User: The target is a PIN domain-containing protein from Streptosporangiaceae.

Target sequence: MTLPPLILDTGILTELGRGDLNLMEMIARWDEQGQPMVISAVAIAAASRDYGSKDSADLLLGITTMDQITVAGLREAEHGVVLASALNQTGLDWGDAHVAALADTSVCPILTLDGSQWTQAARAFDEPLHIIEIADPPDH

Starting nanobody, numbered sequentially along the chain: QVQLVESGGGLVQAGGSLRLSCAASGFTSKILMEAWYRQAPGKEREWVAAIVVSDGFTKYADSVKGRFTISRDNAKNTVYLQMNSLKPEDTAVYYCYVLSRGIYWGQGTQVTVSA

Here is the predicted structure of the unmutated complex.
């Protein structure tokens, strides 16, 4: 059973890498219940680079092994050109620029902890990007 | 306790219309996305339509595009599926789906389209 995938932004990955248990529980429940999710390899790099922790990187790599999670990379030369265009159009950092490129191409919503980061970028494309904000991480 | 109550199914002649409803109650976490699925006898359950609650964006399976419309009444926490130009191939049990902190399914409502 499949739905359109949710694309996780860099902010989501950063908090997962920090070990936010409530967010991890939510992602794990969605995975168990068959919700497809997409993670940008560029966003993994961005989230992993900021903290440089082996524990954070190991945690993110572990999350990418979940059954409903697909990692999207730069497998073709065209993917690099699309990423460059998204960087220029949105002004986002590399991780979220790739998230934007994936969402624009697939017409799938972006999951974020902070919708305000997407206000300008969502309008940078011919079709607006669709943002799903989790208002607060679970268990403030 | 979370409840999803589907209604509006029934028997209709080909070319007719039906409107399905799914009323959601008991959610303590924000509803993020709602969808309709269907399952015909002997077939796998398939996605039909989805709506993103925050901005009203809708997406449809190719087989129903132009004939079905998903919509939501935010005040009532109710999602609808308007089904027009119904075909016998649309005969199925239709299921409401809600994405929140977890995933929730309705009980299903039967739609039967006679030739």
């Amino acid at each position: 059973m499949t739905l359109p995938p949710l694309i996780l932004d860099t902010g989501i990955l950063t908090e997962l890498g920090r070990g936010d248990l409530n967010l991890m529980e939510m992602i794990a429940r969605w995975d168990e219940q068959g919700q497809p999710m997409v993670i940008s390899a560029v966003a993994i790099a961005a989230a992993s680079r900021d903290y440089g922790s082996k524990d954070s990187a190991d945690l993110l790599l572990g999350i990418t092994t979940m059954d409903q999670i697909t990692v999207a990379g730069l497998r073709e030369a065209e993917h690099g050109v699309v990423l460059a265009s998204a960087l220029n159009q949105t002004g986002l950092d590399w991780g979220d620029a790739h998230v934007a490129a994936l969402a624009d191409t697939s017409v799938c919503p972006i999951l974020t902890l902070d919708g305000s980061q997407w206000t300008q970028a969502a309008r940078a494309f011919d079709e607006p990007l669709h943002i799903i904000e989790i208002a607060d991480p679970p268990d403030h | 306790q979370v409840q999803l109550v589907e209604s509006g199914g029934g028997l209709v002649q080909a070319g007719g219309s039906l409107r399905l409803s799914c009323a959601a109650s008991g959610f303590t976490s924000k509803i993020l996305m709602e969808a309709w699925y269907r399952q015909a006898p002997g077939k796998e359950r398939e996605w039909v339509a989805a709506i993103v609650v925050s901005d009203g964006f809708t997406k449809y399976a190719d087989s129903v595009k132009g004939r079905f419309t998903i919509s939501r009444d935010n005040a009532k926490n109710t999602v609808y599926l308007q089904m027009n130009s119904l075909k016998p191939e649309d005969t199925a049990v239709y299921y409401c789906y809600v994405l929140s902190r977890g995933i929730y399914w309705g009980q299903g409502t039967q739609v039967t389209v006679s030739a």

Reply: All structures and changes in binding described here are computed predictions, not measurements.

User: The first trial is I103L in the binder's CDR3. The isoleucine lies against target W30, Q33 and Q35, and its backbone hydrogen-bonds to Q33. How does leucine do?

Reply: It scores far below the starting design, which stays as the template, meaning the best design so far. The variant has no reliable placement on the target, so its contacts are uncertain. Since both residues are hydrophobic and alike in size, the position of the side chain's branch may matter.

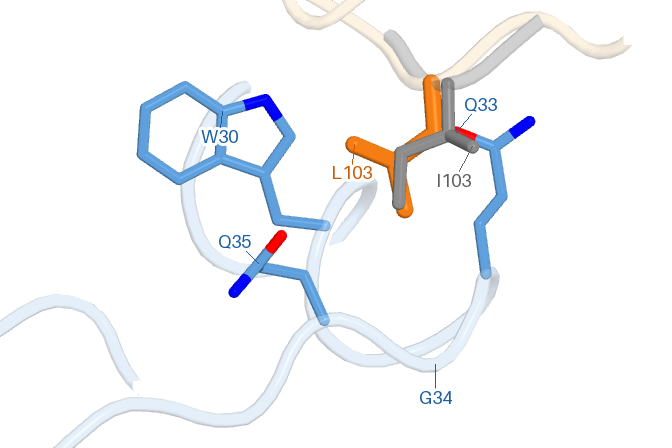
I103L beside target W30, Q33 and Q35, with the old side chain gray, the new one orange and target residues blue. Throughout, dashed lines are the polar contacts of just the one model drawn; a bond that most other predictions lack is treated as absent in the text.

User: What about D55L with R101M? D55 in CDR2 hydrogen-bonds to target H130. R101 in CDR3 forms a salt bridge with target E25, sits near the like-charged R29 and bonds through its backbone to W30.

Reply: Predicted affinity is much lower, and no dependable binding mode emerges. Neither hydrophobic replacement can make the old side chain's polar bonds, a plausible cost that cannot be assigned to one mutation.

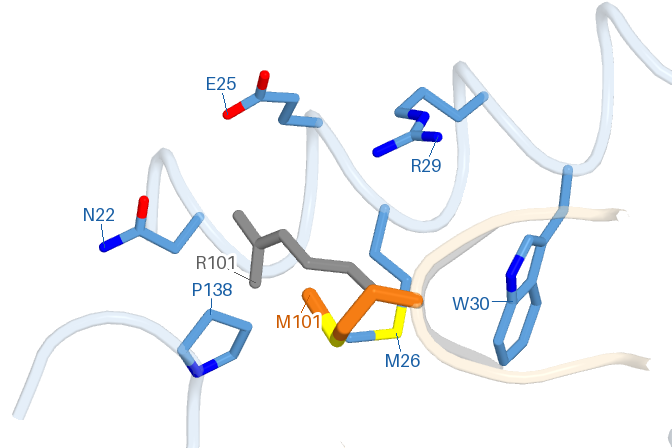
R101M, overlaid on the template's pose, near target E25, R29 and W30.

User: Next come S54F and Y97L. S54 in CDR2 hydrogen-bonds to the backbone of target I131, while Y97 in CDR3 touches target L3 and hydrogen-bonds to Q35.

Reply: This pair scores far below the template and cannot be placed with confidence. Each mutation removes a hydroxyl, and phenylalanine may also be too bulky beside the target's strand.

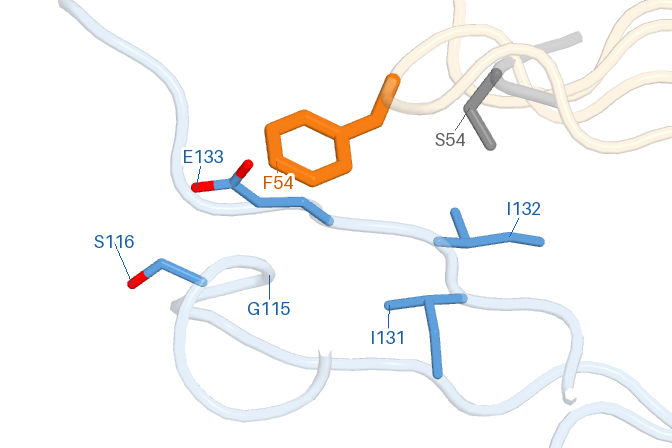
S54F beside target I131, I132 and E133.

User: And S54Y with Y97S, changing the same residues that meet target I131, L3 and Q35?

Reply: Again predicted affinity is far lower, with the binding geometry unresolved. Both positions keep a hydroxyl, but at a very different distance from the backbone, perhaps out of reach of the old partners.

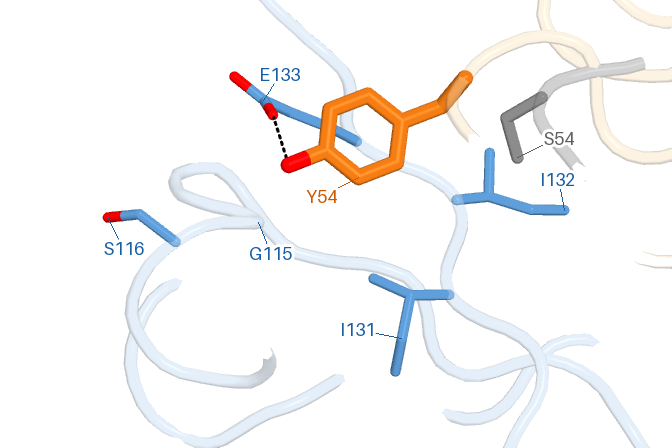
S54Y beside target I131, I132 and E133.

User: How about Y97L with L99V? Y97 contacts target L3 and Q35, and L99, also in CDR3, rests on target W30.

Reply: The variant scores well below the template, and its pose is too uncertain to read. Two shorter side chains might cover this patch less fully, though their effects are not separated.

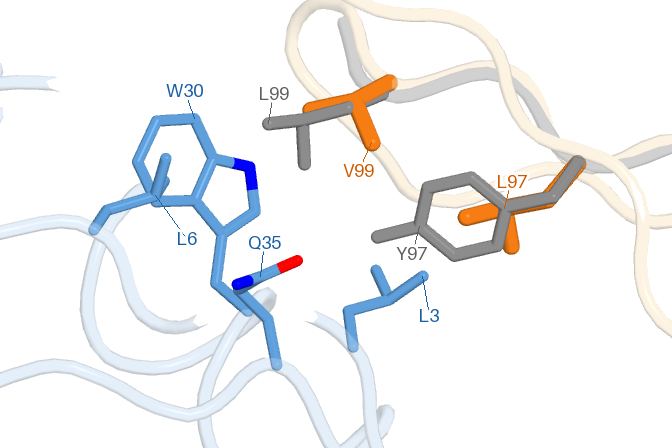
Y97L and L99V, overlaid on the template's pose, near target L3, W30 and Q35.

User: What does Y97R do alone, replacing the tyrosine that touches target L3 and bonds to Q35?

Reply: It scores above the template and takes its place. R97 keeps the hydrogen bond to target Q35 but leaves L3, and binder Y37 also loses its packing and hydrogen bond with L3. A long, flexible donor may suit the polar Q35, but the contacts do not explain the gain.

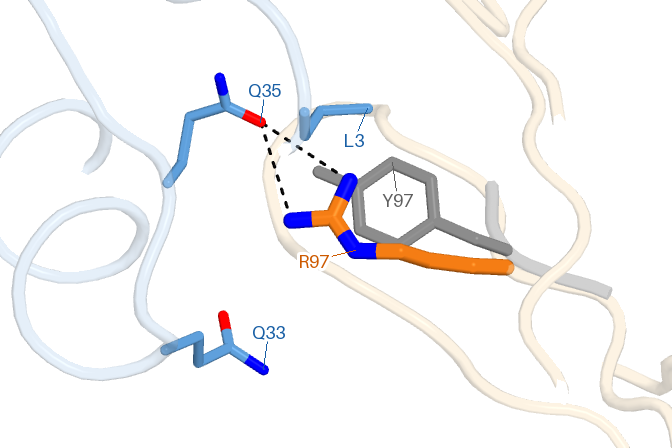
Y97R with target L3, Q33 and Q35.

User: The following trial combines F57W and R101W. F57 in CDR2 lies on target V107 and H130. In this template, R101 pairs with target E25, hydrogen-bonds to the backbone of N22 and uses its own backbone to bond to W30.

Reply: Predicted affinity is higher, and both mutations join the template. W57 keeps the old contacts, adding target P109 and a hydrogen bond to H130. W101 gives up the salt bridge, retains the backbone bond and spreads across target N22, M26, D136, P137 and P138. A broad ring plausibly suits those methionine and proline surfaces, although either tryptophan could account for the gain.

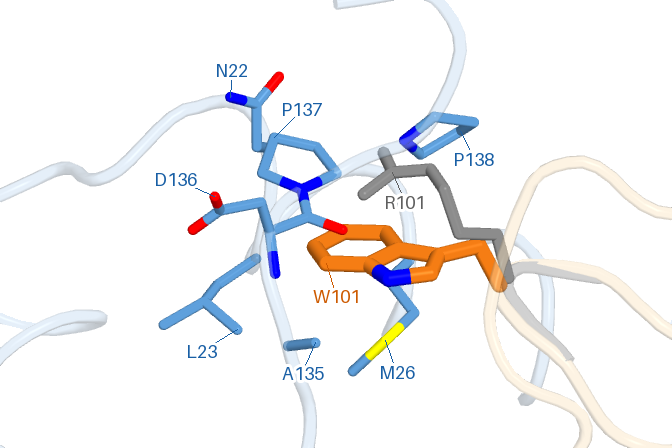
R101W among target N22, M26, D136, P137 and P138.

User: What of L99I with I103L? Both original residues touch target W30, and I103 also meets Q33 through packing and a backbone hydrogen bond.

Reply: Together they score far below the template. The new residues keep those contacts, but binder S54 loses its bond to target I131, D55 stops packing against target H130, and R97 switches from target Q35 to the backbone of Q33. Altered branching around W30 may disturb the fit elsewhere.

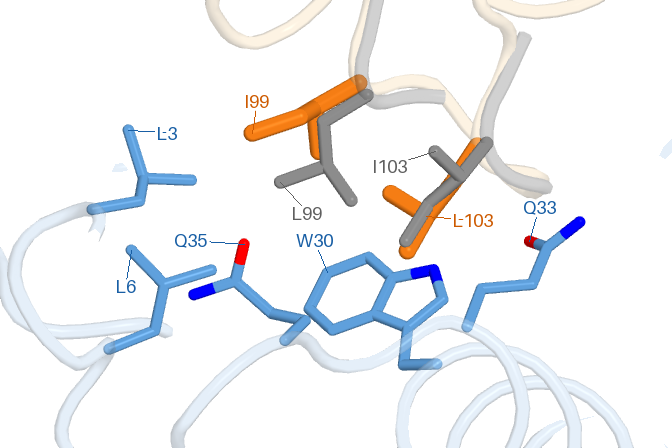
L99I and I103L near target W30, Q33 and Q35.

User: Now take W57M and W101R. W57 contacts target V107, P109 and H130, and W101 covers target N22, M26 and D136 through P138.

Reply: Predicted affinity is much lower, with no trustworthy pose. Removing both rings probably sacrifices considerable packing, even though arginine is the starting residue at 101.

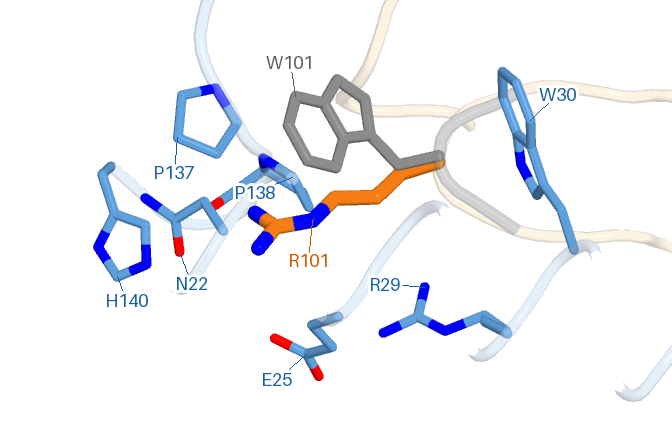
W101R, overlaid on the template's pose, near target N22, E25, R29 and P138.

User: How do V52A and R97D fare? V52 in CDR2 sits against target P109 and I132, and R97 hydrogen-bonds to target Q35.

Reply: They score far below the template. A52 only grazes target I132, and D97 merely brushes target M1. Binder Y37 picks up M1, but W47, W57 and W101 lose target T2, V107 and D136, respectively. Both replacements seem too short to reach their old partners properly, and the charge reversal may add to the cost.

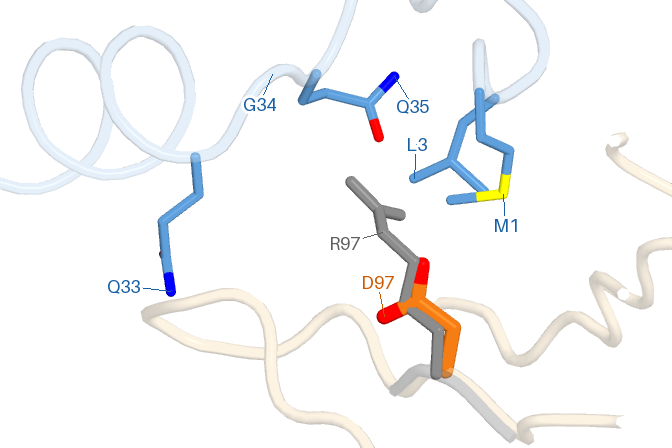
R97D with target M1, L3 and Q35.

User: And M33G with I103D? Binder M33 in CDR1 touches target L3, while I103 lies on target W30 and Q33, with a backbone bond to the latter.

Reply: Predicted affinity comes out far lower. G33 hardly reaches target T2 and L3, and D103 keeps only its packing against Q33. The binder shifts, so that W47 leaves target L3 and P4 while V52 meets L3. Stripping hydrophobic cover from both L3 and W30 is a likely cause.

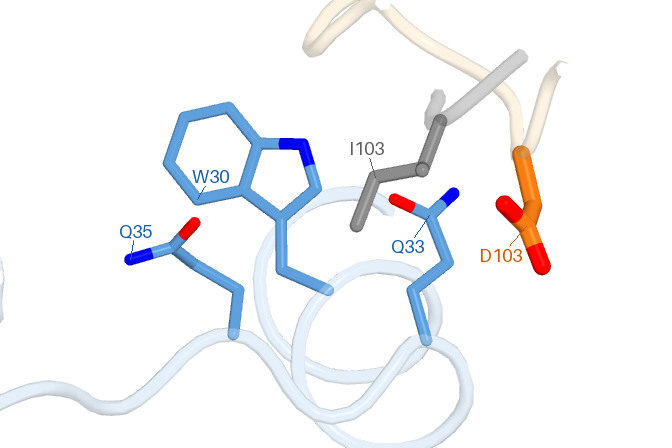
I103D beside target W30, Q33 and Q35.

User: What happens with R97H and I103Q, where R97 bonds to target Q35 and I103 contacts target W30 and Q33?

Reply: The result scores well below the template, and the complex is not confidently modelled. Histidine has less reach than arginine, and glutamine would put a polar group by the W30 ring. Either could contribute.

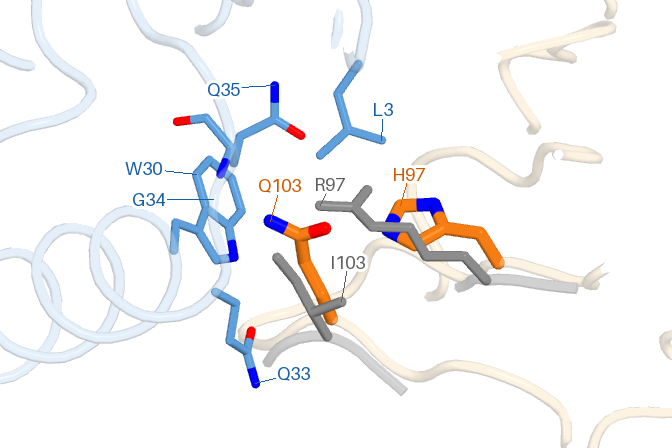
R97H and I103Q near target W30, Q33 and Q35.

User: Consider S100Y with I103Y. The backbone of S100 in CDR3 hydrogen-bonds to target W30, and I103 rests on W30 and Q33.

Reply: With both tyrosines, predicted affinity is much lower. No reliable contacts can be given, but two large rings may crowd the loop against the target's helix.

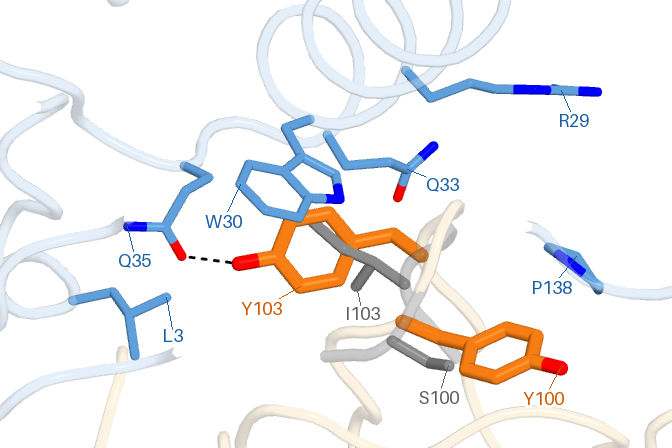
S100Y and I103Y near target R29, W30 and Q33.

User: What about W57F with G102D? W57 touches target V107, P109 and H130 and hydrogen-bonds to H130. G102 in CDR3 just skims target R29, W30 and Q33.

Reply: This variant scores above the template and replaces it. D102 lies against target R29 and forms a salt bridge with it. F57 keeps V107 and H130 but loses P109 and the hydrogen bond. Target Q33 now bonds to binder W105 instead of the I103 backbone. The new charge pair is a plausible source of the gain, though G102D is not tested alone.

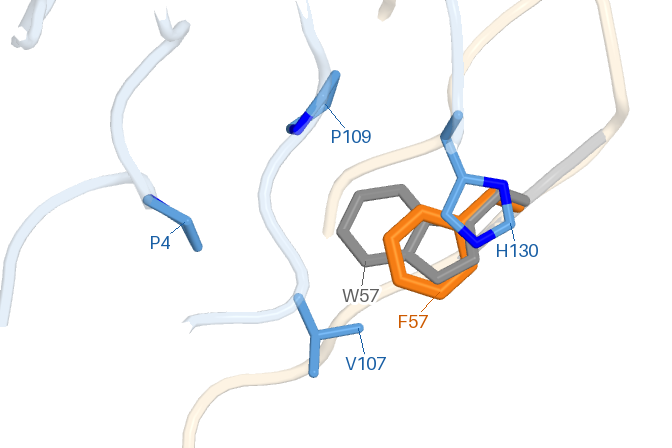
W57F with target V107, P109 and H130.

User: Next are A50G and D55V in CDR2. A50 makes only glancing contact with target L3, and D55 both touches and hydrogen-bonds to target H130.

Reply: Predicted affinity is far lower, and the binder's placement is uncertain. A valine side chain cannot bond to H130, and glycine may loosen the start of CDR2.

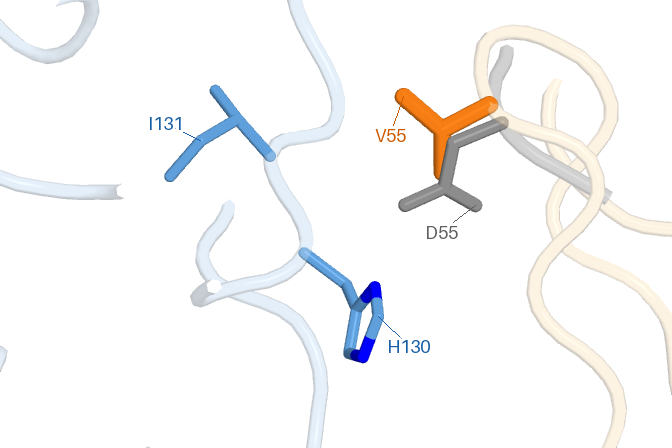
D55V beside target H130 and I131.

User: How does W101P do? The tryptophan spans target N22, M26 and D136 through P138, with a backbone bond to W30.

Reply: It scores far below the template. P101 keeps only M26 and the backbone bond, while binder L32 and S100 lose their packing and hydrogen bond, respectively, with target W30. This single mutation suggests that the large ring matters, although proline may also distort the loop.

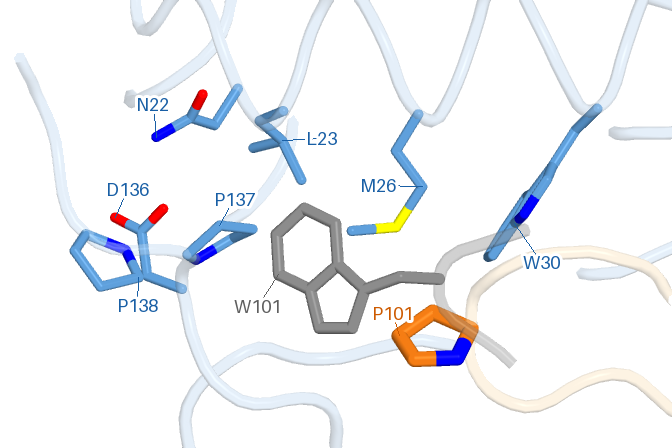
W101P among target N22, M26, W30 and P138.

User: And D55Q with R97D? D55 hydrogen-bonds to target H130, and R97 to target Q35.

Reply: For this pair, predicted affinity is much lower, without a dependable pose. Both positions stay polar, so length or charge probably matters at one or both.

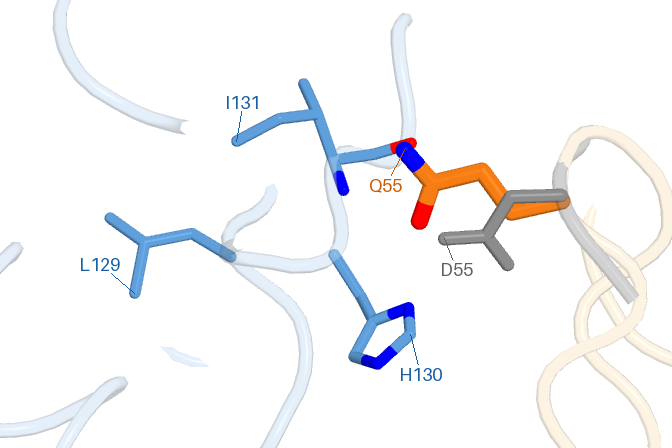
D55Q beside target L129, H130 and I131.

User: What about L32I with F57W? L32 in CDR1 contacts target W30, I132 and I134, and F57 lies on target V107 and H130.

Reply: The combination scores far below the template. I32 keeps I132 and I134 but loses W30, while W57 adds target P4 and P109 and W101 gains a bond to the backbone of target A135. Since W57 appears in an earlier improvement, the lost W30 contact is the likelier cause, though it is not isolated.

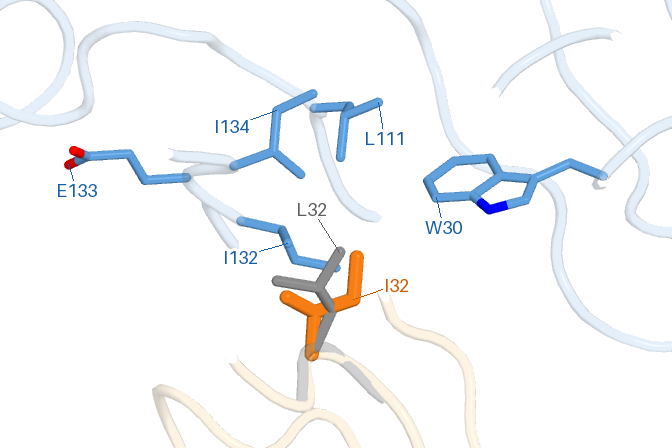
L32I with target W30, I132 and I134.

User: Which design is best overall?

Reply: The one carrying Y97R, R101W and G102D, with position 57 back to phenylalanine. Its predicted affinity is far higher than the starting design's, and its interface is confidently modelled.

Final sequence: QVQLVESGGGLVQAGGSLRLSCAASGFTSKILMEAWYRQAPGKEREWVAAIVVSDGFTKYADSVKGRFTISRDNAKNTVYLQMNSLKPEDTAVYYCRVLSWDIYWGQGTQVTVSA

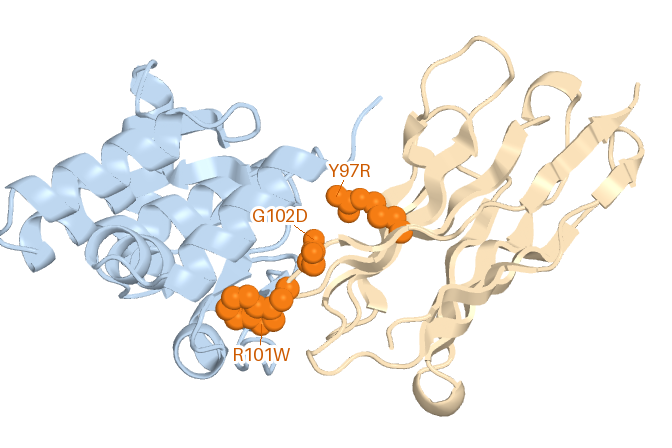
The final complex, with the target pale blue, the binder pale orange and side chains that differ from the start as orange spheres.

User: So what does this target want from a binder?

Reply: The predictions favor closely fitted aliphatic side chains around target W30, supplied by binder L32, L99 and I103. Nearby in CDR3, they favor a large aromatic at 101 for target M26, P137 and P138, an acid at 102 facing target R29, and arginine at 97 reaching target Q35.

In CDR2, the preferred design keeps short polar residues, S54 and D55, bonded to the target's I131 backbone and H130. Hydrophobic V52 and an aromatic at 57 cover target V107, P109, H130 and I132, and K59 bonds to the backbone of target S106 and V107. Binder M33 and W47 cover target L3.

The predictions disfavor changing the branching around target W30, putting polar or bulky residues at 103, and placing proline at 101. Variants that enlarge S54, replace D55, shrink M33 or V52, or shorten residue 97 also score far below their templates. Most of this evidence comes from paired mutations, so the preferences at 97, 101 and 103, each tested singly, are the best supported.